Side-chain swaps in a nanobody against a pectinesterase inhibitor domain

Target, a pectinesterase inhibitor domain-containing protein from Pentapetalae: MISIRLIRYNVTDTRCNVKILLKDKNLDPYVRRCLMDCFELYSDAITSIKLAMKSYNTKKFYDANIQISSIMDAATTCEDGFKEKDDVVSPLTKKNEITFQLSAVTLSVMNLIKNNV

Starting nanobody: EVQLVESGGGLVQPGGSLRLSCAASGVTSDSYRMGWFRQAPGKGREFVATHFGILGTGRTNYADSVKGRFTISRDNAGNSVYLQMNSLRAEDTAVYYCLFQEFDLGRFTLSPRYWGQGTQVTVSS

The site lies on the target's helices and includes acidic residues (Asp73, Asp80, Glu84), small polar ones (Ser69, Ser70, Thr77) and nonpolar ones (Met72, Phe100, Ala104, Leu107). Numbering is sequential along each chain, without an antibody scheme. However plausible, all structures and binding effects here are computed, not measured. Each mutant is compared with the reference, the best design so far.

How would binding shift with F52L and G106S? The binder's Phe52, in CDR2, rests on target Met72 and Asp73, while Gly106 in CDR3 has no steady contact.

Result: It would probably weaken greatly. Leu52 touches target Ser69 and Asp73 but leaves Met72, and Ser106 stays off the target. Lost nonpolar contact or a less flexible CDR3 could be responsible.

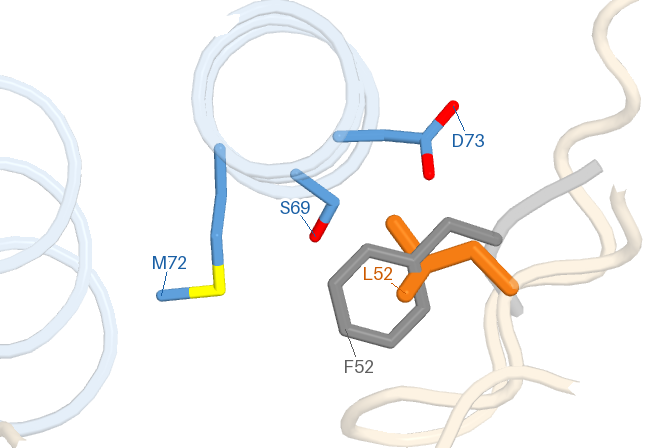
F52L near target Ser69, Met72 and Asp73, with the old side chain gray, the new one orange and target residues blue. Dashes in these pictures mark polar contacts in a single prediction; only those that persist from model to model count as bonds in the text.

Is there any benefit from L55F and R59K, both in CDR2? The binder's Leu55 grazes target Asn111 and Lys114, and Arg59 lies against target Ile66 and Ser70.

Result: Yes, a predicted benefit, and this mutant becomes the reference. Phe55 remains peripheral, while Lys59 keeps target Ser70 and hydrogen-bonds to Ser48 and Gln67. Lysine's compact tip may suit these polar partners, though neither swap is tested alone.

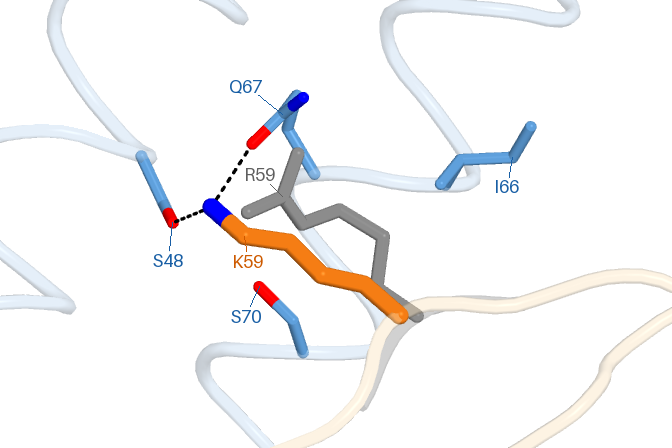
R59K with target Ser48, Ile66, Gln67 and Ser70.

Are R33V and F52I deleterious? The binder's Arg33, in CDR1, forms salt bridges with target Asp73 and Asp80, touches Thr76 and hydrogen-bonds to Thr77. Its Phe52 covers target Ser69, Met72 and Asp73.

Result: Yes, severely so in the prediction. The nanobody adopts a different pose, with Ile52 on target Val109 and Val33 just brushing Val105, Val109 and Leu112. Losing the salt bridges may remove an anchor, but F52I could also contribute.

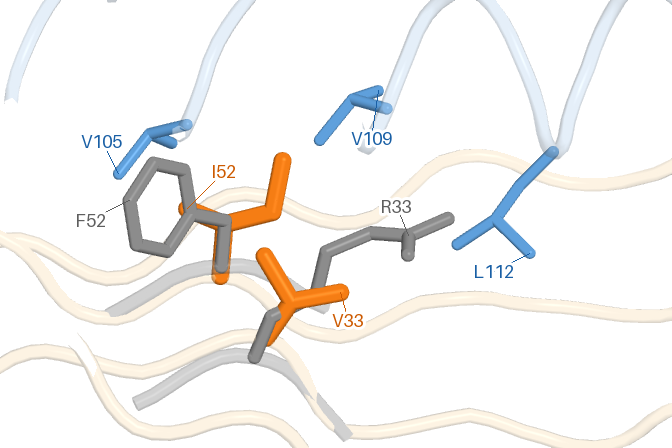
R33V and F52I near target Val105, Val109 and Leu112, with the old binder laid onto the new pose.

What would F52M and F103E do to binding? The binder's Phe52 lies across target Ser69, Met72 and Asp73, and Phe103 in CDR3 shares Met72.

Result: It would likely weaken greatly. No reliable pose emerges, so new contacts cannot be read. A glutamate beside a nonpolar patch and an acidic surface is a plausible problem, but this pair cannot assign blame.

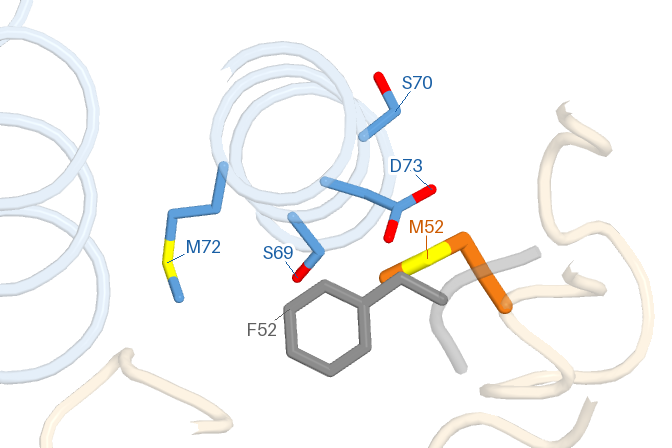
F52M with target Ser69, Ser70, Met72 and Asp73.

Does F52Y bring any benefit? It adds a hydroxyl to the binder ring that contacts target Ser69, Met72 and Asp73.

Result: None, as it is a large predicted liability. Tyr52 touches target Ser69, Ser70 and Asp73 but leaves Met72, and the binder's Thr50 loses its hydrogen bond to target Thr77. The longer, more polar side chain probably fits this spot poorly.

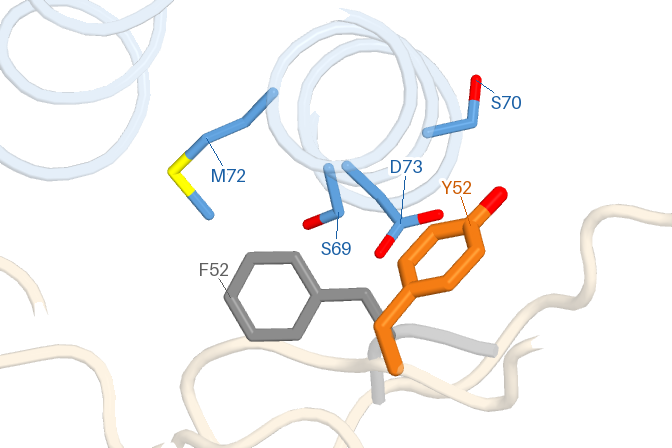
F52Y with target Ser69, Ser70, Met72 and Asp73.

Is F108L harmful to binding? The binder's Phe108, in CDR3, sits against target Leu107 and Ser108.

Result: No, it is predicted to help, and it joins the reference. Leu108 settles on target Ala104 and Val105, while the binder's Ile54 gains target Leu107 and its Phe103 gains Phe100. A smaller aliphatic group may let both loops sit more snugly.

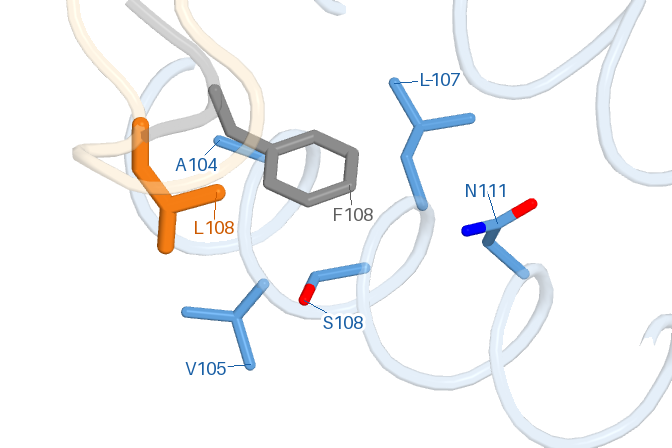
F108L with target Ala104, Val105, Leu107, Ser108 and Asn111.

How would binding respond to F52M alone? The binder's Phe52 still touches target Ser69, Met72 and Asp73.

Result: It would probably strengthen, and the swap is kept. Met52 holds target Met72 and Asp73, and neighboring Ile54 gains target Ser69 and Met72. A flexible, unbranched chain may preserve nonpolar contact while making room. This casts suspicion on F103E in the earlier pair, although the reference has since changed.

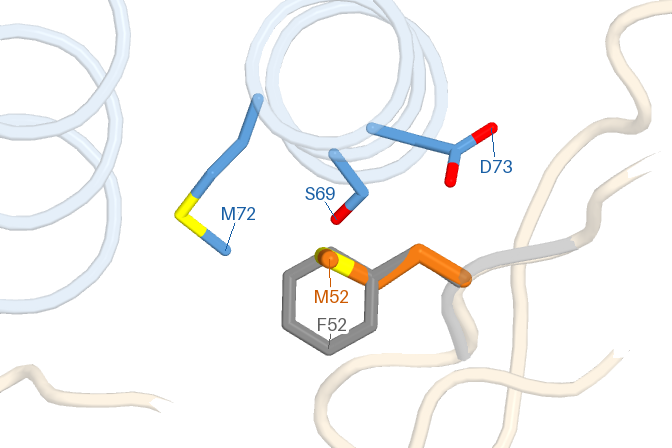
F52M with target Ser69, Met72 and Asp73.

Is anything gained from G53S and I54V in CDR2? The binder's Gly53 has no steady contact. Its Ile54 touches target Ser69, Met72 and Leu107 and makes a backbone hydrogen bond to Asn65.

Result: Yes, a predicted gain, and both swaps carry forward. Ser53 has no steady partner, and Val54 keeps all but target Ser69. The binder's Phe55 adds contact with target Ser108 and a backbone hydrogen bond to Lys114. The loop may settle better, through either swap or both.

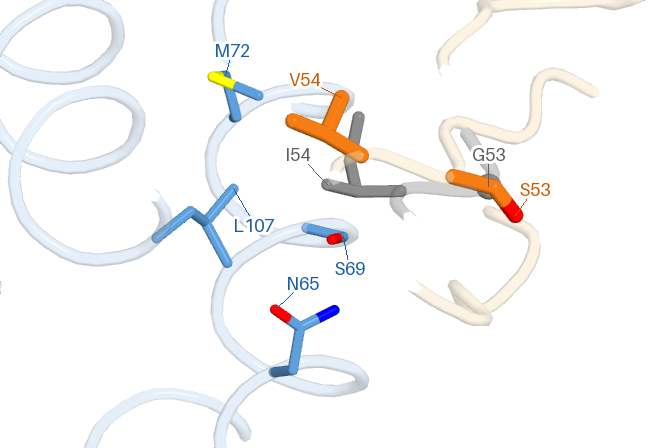
I54V and G53S near target Asn65, Ser69, Met72 and Leu107.

Is R113I deleterious? The binder's Arg113, in CDR3, forms salt bridges with target Asp80 and Glu84 and leans on Lys83.

Result: Yes, it is predicted to weaken binding. Ile113 merely touches target Asp80. A nonpolar side chain cannot pair with the two carboxylates, which likely explains the cost.

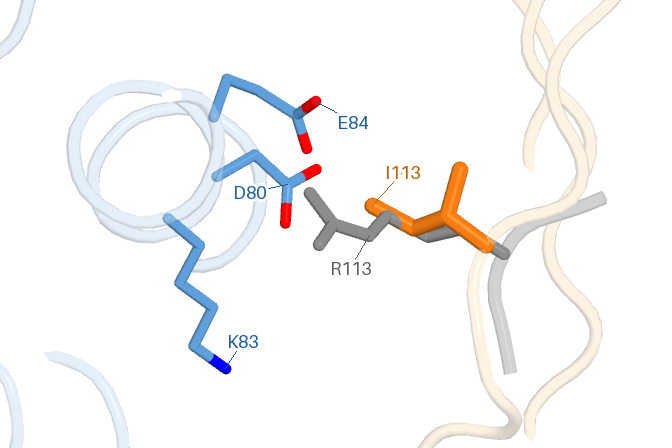
R113I with target Asp80, Lys83 and Glu84.

How would binding change with R33Y? The binder's Arg33 pairs with target Asp73 and Asp80 and also contacts Thr76 and Thr77.

Result: It would likely weaken sharply. Tyr33 touches target Asp73 and Thr76 and keeps the Thr77 hydrogen bond, but both salt bridges vanish. The binder's Lys59 also loses its hydrogen bonds. A neutral ring seems a poor substitute for positive charge between two acids.

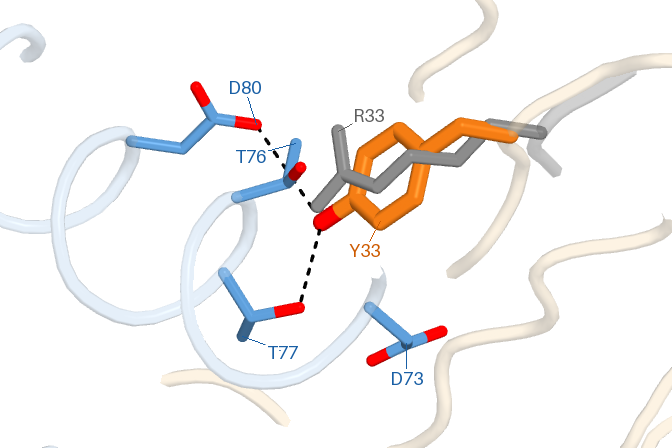
R33Y with target Asp73, Thr76, Thr77 and Asp80.

Is there any benefit from R33H? It replaces the same binder arginine, which bridges target Asp73 and Asp80, with a smaller polar ring.

Result: None. It is a predicted liability, though milder than tyrosine. His33 hydrogen-bonds to both target aspartates and rests on Thr76 and Thr77. Being mostly uncharged, histidine probably recovers only part of what the salt bridges provide.

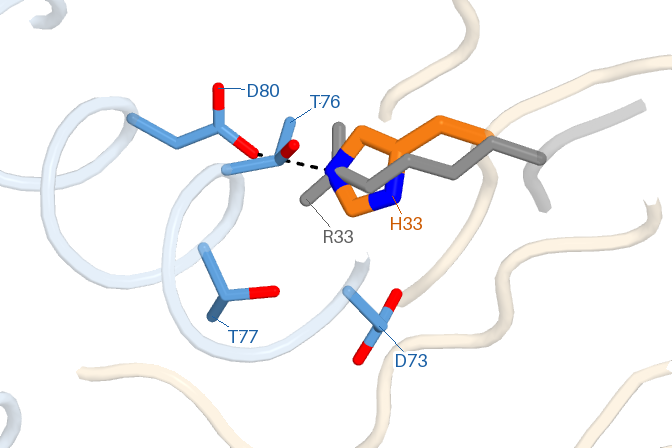
R33H with target Asp73, Thr76, Thr77 and Asp80.

Does L108V harm binding? The binder's Leu108 contacts target Ala104, Val105 and Ser108.

Result: No, it is predicted to be about neutral, and the reference keeps leucine. Val108 retains only target Ala104. A modest aliphatic group appears sufficient here, even with less contact.

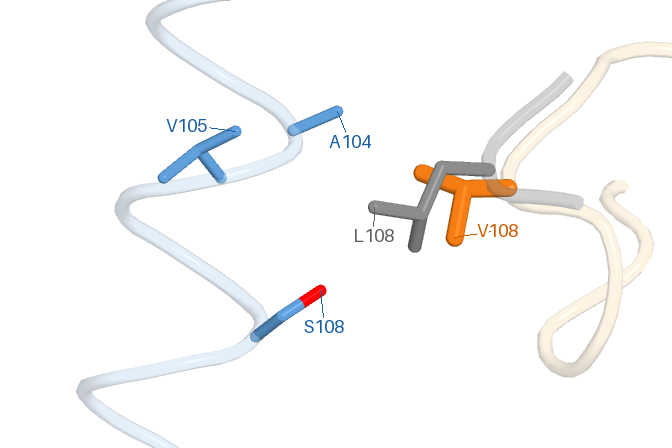
L108V with target Ala104, Val105 and Ser108.

How would binding shift with M52Q and K59S? The binder's Met52 lies on target Met72 and Asp73, while Lys59 hydrogen-bonds to target Ser48 and Gln67 and touches Ser70.

Result: It would likely weaken. Both new residues hydrogen-bond to target Ser69, and Ser59 also bonds to the Ser70 backbone. However, Gln52 leaves target Met72 and Ser59 misses Ser48 and Gln67. The new bonds apparently fail to repay these losses, and either swap could be responsible.

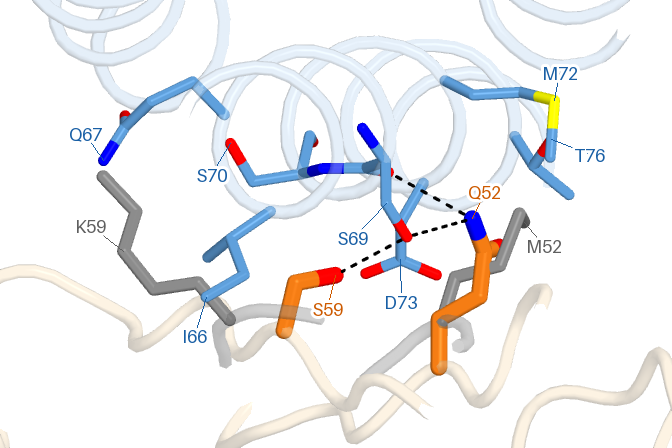
K59S and M52Q with target Ile66, Gln67, Ser69, Ser70, Met72, Asp73 and Thr76.

Does H51K offer any benefit? The binder's His51, in CDR2, has only glancing contact with target Asp73.

Result: No benefit and no harm are predicted, so the reference stands. Lys51 is just as marginal and forms no salt bridge. A positive charge probably needs to reach an acid properly to help.

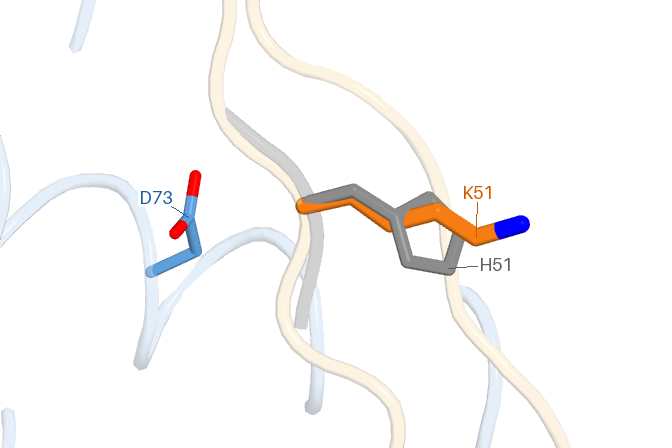
H51K near target Asp73.

Are F55P and F103W deleterious? The binder's Phe55 lies on target Leu107, Ser108 and Asn111, with a backbone hydrogen bond to Lys114. Its Phe103 contacts target Met72 and Phe100.

Result: Yes, heavily so in the prediction. Pro55 loses those partners and only skims target Tyr62. Trp103 keeps its partners and adds target Asp73, while the binder's Met52 slips off Met72. Proline may distort CDR2, or tryptophan may crowd the patch.

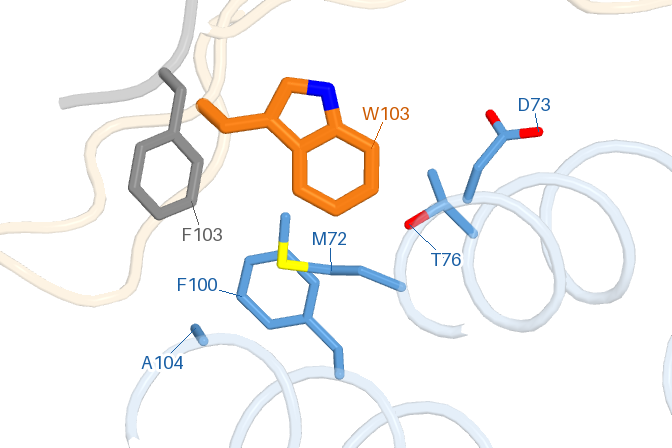
F103W with target Met72, Asp73, Thr76, Phe100 and Ala104.

The best design overall carries F52M, G53S, I54V, L55F, R59K and F108L. It is predicted to bind far better than the start, with a confidently modelled interface.

Final nanobody: EVQLVESGGGLVQPGGSLRLSCAASGVTSDSYRMGWFRQAPGKGREFVATHMSVFGTGKTNYADSVKGRFTISRDNAGNSVYLQMNSLRAEDTAVYYCLFQEFDLGRLTLSPRYWGQGTQVTVSS

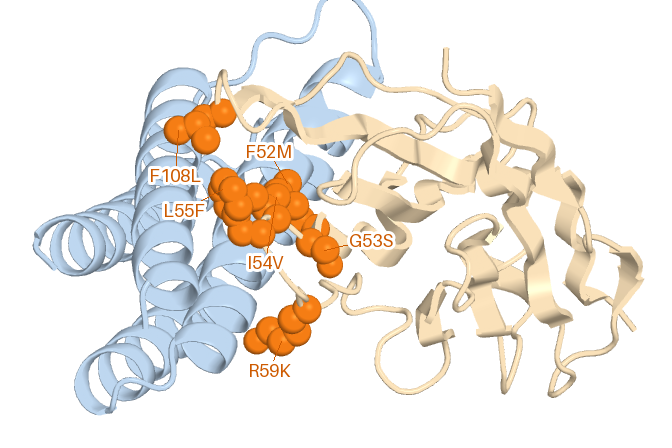
The whole final complex, with the target pale blue, the binder pale orange and side chains that differ from the start as orange spheres.

For this target, the predictions favor arginine at binder positions 33 and 113, facing the acidic stretch of Asp73, Asp80 and Glu84. Around target Met72, Phe100, Ala104 and Leu107, they favor nonpolar side chains of suitable size: methionine at binder position 52, phenylalanine at 103, and leucine or valine at 108. The binder's Ser53, Val54, Phe55 and Lys59 belong to favored pairs, with Lys59 reaching target Ser48 and Gln67, but their individual worth is unresolved. Untested framework residues, including Phe47 and Asn61, complete the modelled interface.

The predictions argue against removing either arginine's charge, putting tyrosine at binder position 52, or returning to phenylalanine at 108. Leucine, isoleucine or glutamine at 52, proline at 55, serine at 59, and glutamate or tryptophan at 103 also warrant caution, though each appears only in a disfavored pair. Extra hydrogen bonds or charge do not by themselves improve predicted binding.